# A nanobody against the anaerobic ribonucleoside-triphosphate reductase activating protein

Target, the anaerobic ribonucleoside-triphosphate reductase activating protein: MLRYLNYNIVFQEVPDEVTLAIHISQCPHRCKGCHSPILQQNSGEYLNESVLDHLLHTYQNAITCICFMGGDANPKEVERLALYVKQHSNIQTAWYSGSVKIPEYCNILAFDYIKIGPYIDHLGGLNDRTTNQRFYAVRNGTLIDITNRFQKKQALSMLSYV

Starting nanobody: EVQLQASGGGLVQAGGSLRLSCAASRSLSDFKAMGWYRQAPGKQRELVASILSGGSTFYPDSVKGRFAISRDNAENTVYLQMNSLKPEDTAVYYCNTLLRGLGEFWGQGTQVTVSS

Folding the sequences together gives this model.
Amino acid sequence: MLRYLNYNIVFQEVPDEVTLAIHISQCPHRCKGCHSPILQQNSGEYLNESVLDHLLHTYQNAITCICFMGGDANPKEVERLALYVKQHSNIQTAWYSGSVKIPEYCNILAFDYIKIGPYIDHLGGLNDRTTNQRFYAVRNGTLIDITNRFQKKQALSMLSYV
Amino acid sequence: EVQLQASGGGLVQAGGSLRLSCAASRSLSDFKAMGWYRQAPGKQRELVASILSGGSTFYPDSVKGRFAISRDNAENTVYLQMNSLKPEDTAVYYCNTLLRGLGEFWGQGTQVTVSS
């Protein structure tokens, strides 16, 4: 079982998608400088098909993607819920995992996008060229690394000064 | 680089109407989404209307039935028609777009003030 604290619509976390990010609690990772320390606690509402039905009913015309932010305490449950979204909508699915790798048992076909890598303060996040994090698109059952999509914004921002 | 220019704000009496325009400096044919947001003093920015590339529109309950988003591809412009305005709609209104491959861009705000 998974719990979530809240959700919001975001534009940057999944390239080219308007994403409903669901912030899952009980993060087993104790990352130094974690941006969401409340998510390390066992709090929030249960995340299940009833909640996903409500979110799809309410938001499917506003979003193109649902992202499960966390859930490393129960990766099979994240997978199960992502498959539910795919089976009951045309909404794409994404997973933000803090694990160093995708588990070998994971059915990556449950997702259209997967991020891996814990946050390491001196390496930074996806926007930093030094990052240990990787962001993949899942295409035809394979992982395509598109992490550079997060780093091109920095280059475009620098050009705007000229 | 994409510049968005929002305009059409102003002072209006409660119950009145305004039409906001957001003109883009380049073609919006590659858009994934376009939206209007508002921010009142001391409050967080909130979505009030959006349109996805497939044509789907969304409105929160606070404005549903009163606000309408539309676009004109030939003019690279997105509109927000605001009807039955209330004092609670007073805010700075911002437009944004998500362009495939380029990311998220925001316009400068336009002030809407609804007097009672």

The site combines an aromatic residue, Phe11, an acidic loop carrying Asp16 and Glu17, and a partly helical stretch from Tyr59 to Thr64. The nanobody's CDR2 lies along that stretch, CDR1 and CDR3 meet the acidic loop, and framework Tyr37 and CDR3 Glu104 rest against Phe11. Numbering is sequential along each chain and follows no antibody scheme.

Nothing here has been assayed: every structure and every effect on binding comes from a model. Each variant is built on the best design so far, the incumbent, and compared with it.

## CDR3 and the acidic loop

L98G computes as strongly negative for binding against the starting design. Leu98 in CDR3 packs against the target's Asp16 and Glu17, and with glycine there the model cannot place the nanobody reliably. Removing the side chain probably both leaves a gap and loosens the loop.

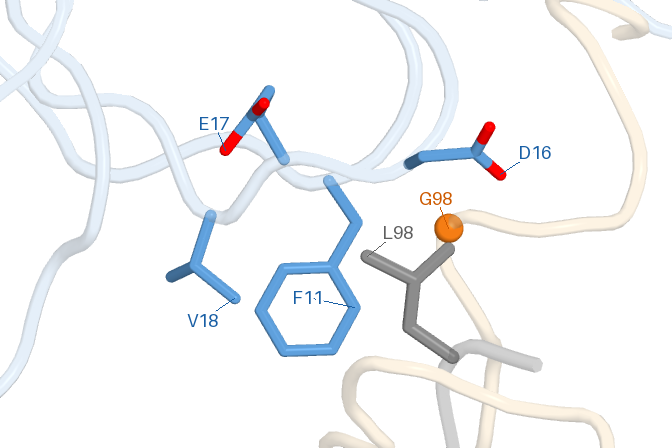
L98G near Phe11, Asp16, Glu17 and Val18, with the old side chain gray, the new one orange and target residues blue. In every panel, a dashed line is a polar contact in that particular model; the text follows the consensus of the predictions, so the two can differ.

The predicted effect of G103K is also strongly negative. Gly103 in CDR3 makes no consistent contact, yet lysine leaves the docking uncertain, so lost contacts at this position are no explanation. The loop may need glycine's backbone freedom, or the added charge may sit badly near the target's Lys152 and Lys153.

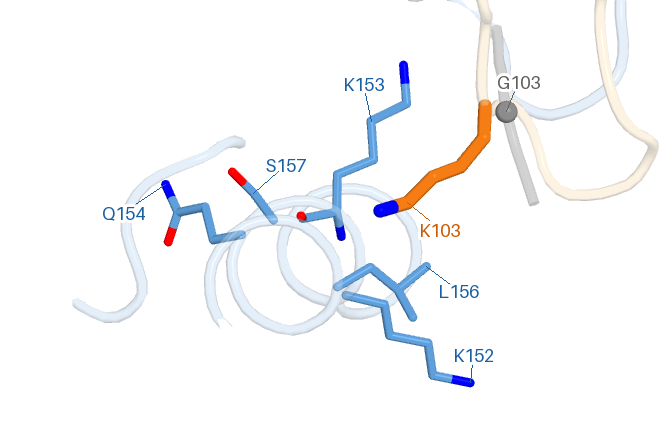
G103K laid onto the earlier design's pose, near target Lys152, Lys153, Gln154, Leu156 and Ser157.

Carrying G101N, the nanobody is predicted to bind better, and this variant becomes the incumbent. Both glycine and asparagine at this CDR3 position hydrogen-bond through their backbone to the target's Asp16. Meanwhile the binder's Lys32 loses its salt bridge to target Glu17. The contacts do not account for the gain, though replacing a glycine could steady the loop.

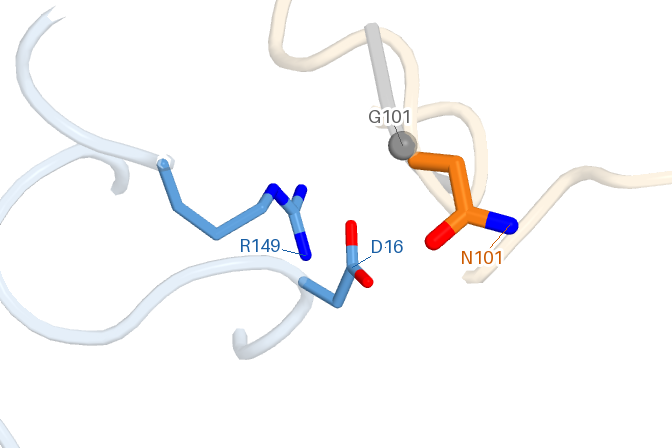
G101N with target Asp16 and Arg149.

## The CDR2 patch and CDR1

The F58K variant's affinity is estimated to be far below the incumbent's. Phe58 in CDR2 packs against the target's Ala62, whereas the lysine variant finds no dependable binding mode. An alanine methyl suits an aromatic face and offers nothing to a charge, which is the likely problem.

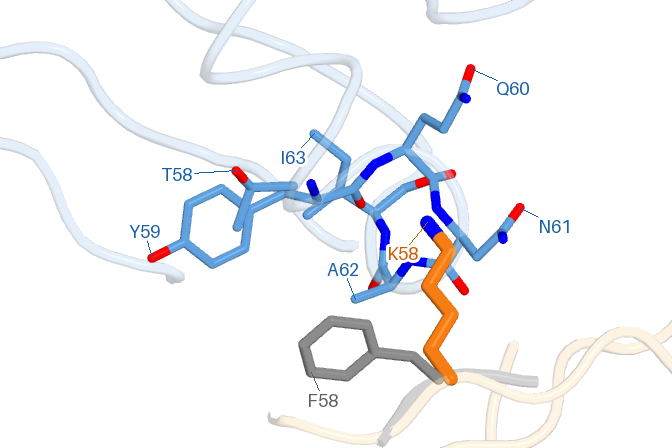
F58K laid onto the earlier design's pose, beside target residues Thr58 to Ile63.

Relative to the incumbent, K32N greatly weakens the modelled association. Lys32 in CDR1 now only grazes the target's Asp16 and Glu17, while asparagine makes a hydrogen bond to the Asp16 backbone. That bond apparently cannot make up for losing a long, positively charged side chain beside two carboxylates.

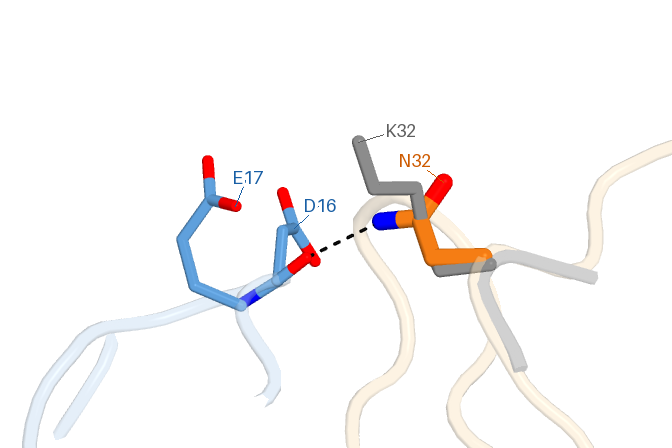
K32N with target Asp16 and Glu17.

S56N comes out flat for computed binding, so serine stays. Ser56 in CDR2 rests against the target's Asn61, and asparagine keeps that contact and adds a hydrogen bond to it. The new bond may be worth little more than the bonds to water it replaces.

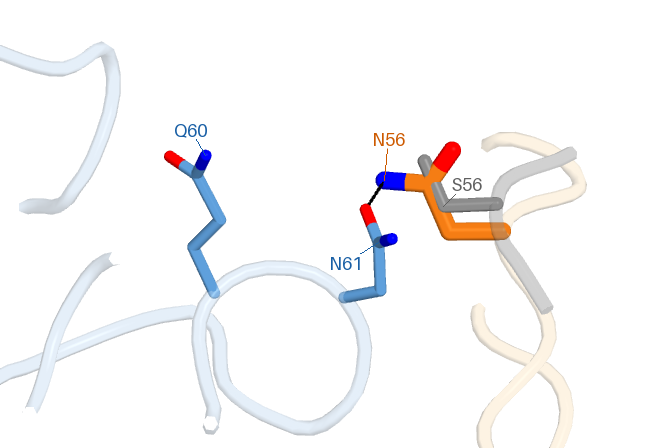
S56N with target Gln60 and Asn61.

## Around Phe11 and Thr64

The modelled effect of N96M on binding is negative. Asn96, at the base of CDR3, only brushes the target's Phe11. Methionine packs against the ring, and the binder's Lys32 recovers its salt bridge to target Glu17. Both changes look favorable, so the contacts leave the loss unexplained; perhaps asparagine helps support the loop.

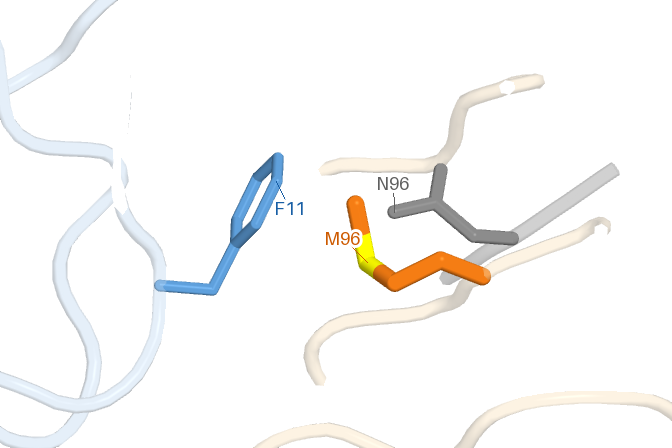
N96M with target Phe11.

With L52R, the nanobody is expected to bind far worse than the incumbent. Leu52 in CDR2 lies against the target's Asn61 and Ala62, and arginine there yields no convincing complex. A long, charged side chain is probably hard to accommodate on this uncharged patch.

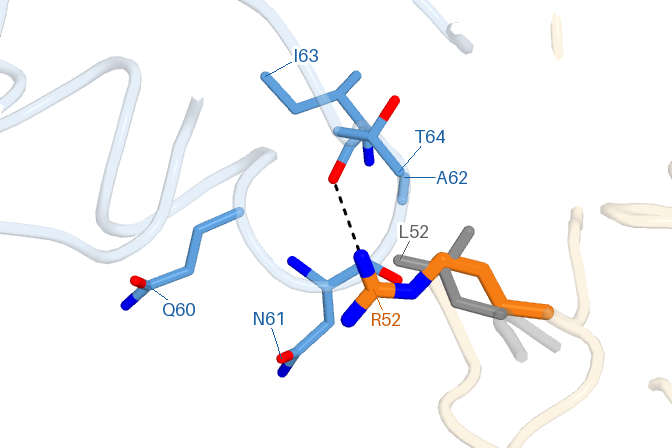
L52R beside target residues Gln60 to Thr64.

Estimated affinity for the K32F variant is much lower than the incumbent's. The light contact of Lys32 with the target's Asp16 and Glu17 gives way to an uncertain docking. Phenylalanine, like asparagine, removes the positive charge, and it also brings a nonpolar ring up to the acidic loop.

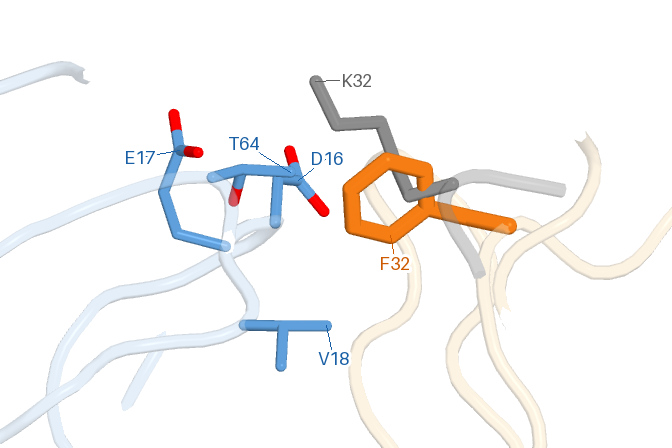
K32F with target Asp16, Glu17, Val18 and Thr64.

L52F sharply weakens the predicted association. Where leucine packs on the target's Asn61 and Ala62, phenylalanine leaves the model unable to settle on a pose. Hydrophobicity alone is evidently not enough. Together with L52R, this suggests a space that fits leucine and has little room for anything larger.

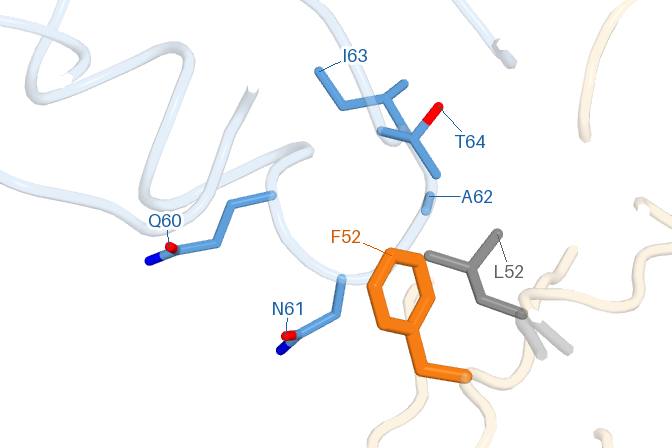
L52F beside target residues Gln60 to Thr64.

## The CDR loops across the site

Computed against the incumbent, L102Y is negative for binding. Neither leucine nor tyrosine at this CDR3 position holds a contact with the target, so any effect is presumably indirect, through the loop's conformation. The salt bridge from binder Lys32 to target Glu17 returns here too, again without an overall gain.

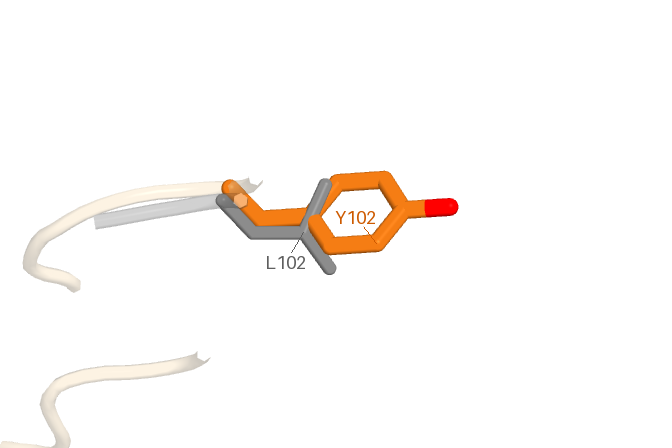
L102Y, with no target residue close enough to be drawn.

K32R has a positive effect on predicted binding and joins G101N in the new incumbent. Where lysine just skims the acidic loop, arginine forms a salt bridge with the target's Glu17, hydrogen-bonds to the Asp16 backbone and packs against Thr64. Asparagine also reached that backbone, and lysine also carries the charge. Arginine's advantage is probably that its long side chain and broad guanidinium group make all these contacts at once.

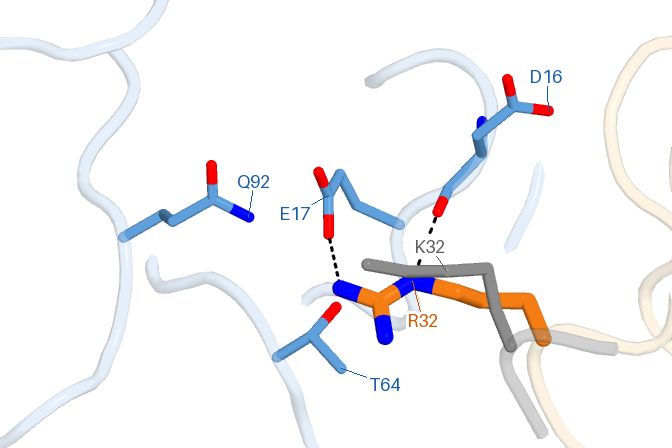
K32R with target Asp16, Glu17, Thr64 and Gln92.

Carrying S56L, the nanobody is modelled to bind about as well as the incumbent, and the mutation is not kept. Leucine packs on the target's Asn61 just as serine does, and its extra nonpolar surface finds no further partner.

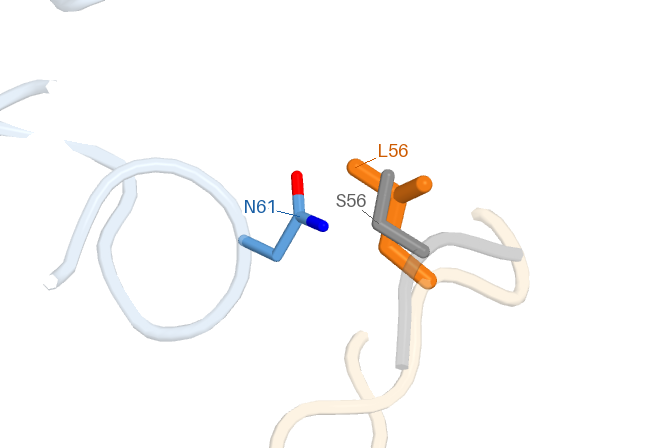
S56L with target Asn61.

The S56T variant's estimated affinity is likewise close to the incumbent's, and serine remains. Threonine preserves the same contact with the target's Asn61. With polar, nonpolar and branched replacements all neutral, position 56 behaves like a tolerant edge of the interface.

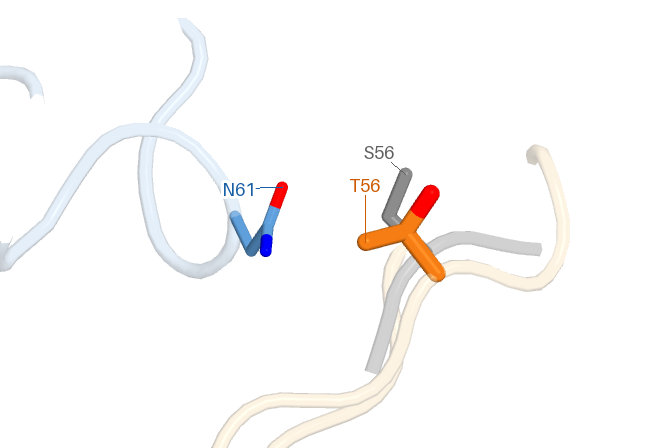
S56T with target Asn61.

Relative to the incumbent, A33H strengthens the predicted association and is carried forward. Ala33 in CDR1 scarcely reaches the target's Val18, while histidine packs against both Val18 and Phe11. The imidazole ring appears to fill space beside these hydrophobic side chains that a methyl group leaves empty.

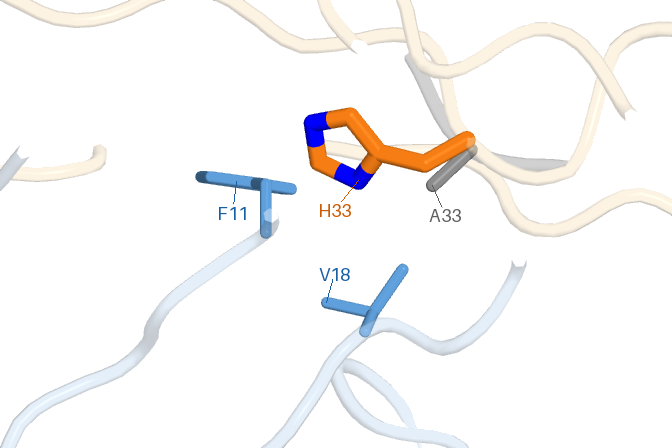
A33H with target Phe11 and Val18.

## The assembled interface

The best design of the run carries K32R, A33H and G101N: EVQLQASGGGLVQAGGSLRLSCAASRSLSDFRHMGWYRQAPGKQRELVASILSGGSTFYPDSVKGRFAISRDNAENTVYLQMNSLKPEDTAVYYCNTLLRNLGEFWGQGTQVTVSS

It is predicted to bind far better than the starting nanobody, and its interface is modelled with confidence. The binder's His33, Tyr37, Leu98 and Glu104 surround target Phe11, while Arg32, Leu98 and Asn101 engage the acidic loop. Leu52 covers the target from Asn61 to Thr64, with Phe58 alongside on Tyr59 and Ala62. Glu104 also hydrogen-bonds to the target's Gln12 and Ser160, and framework Trp106 rests against Ser160.

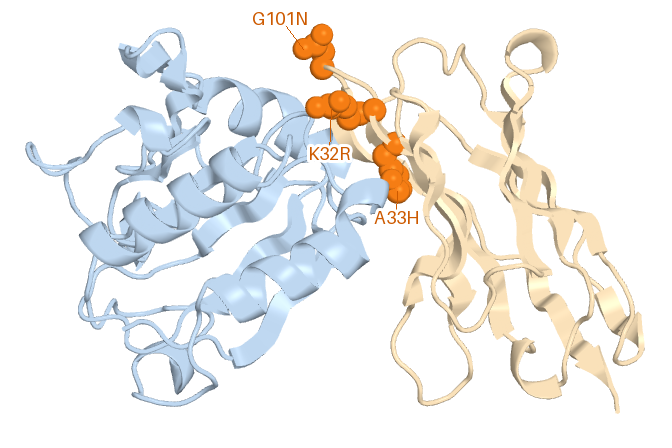
The final complex, with the target pale blue, the binder pale orange and the side chains that differ from the start as orange spheres.

## What this target wants

At the target's acidic loop, the predictions favor a long cationic side chain at binder position 32, with arginine ahead of lysine and both far ahead of asparagine or phenylalanine. They also favor leucine's bulk at 98, and asparagine over glycine at 101, where the backbone bonds to Asp16. Beside the target's Phe11 and Val18, they prefer a histidine ring to alanine at binder position 33.

On the target's Tyr59 to Thr64 stretch, the model favors nonpolar side chains of the right size: leucine at binder position 52 and phenylalanine at 58. Positive charge at either is best avoided, as is an aromatic ring at 52. Position 56 accepts every replacement tried and gains from none.

The predictions also favor keeping the binder's Asn96, Leu102 and Gly103, although these make little or no contact with the target. Replacing them costs predicted binding, in the case of Asn96 even as contacts are added, so an extra contact is not by itself a reason to keep a mutation.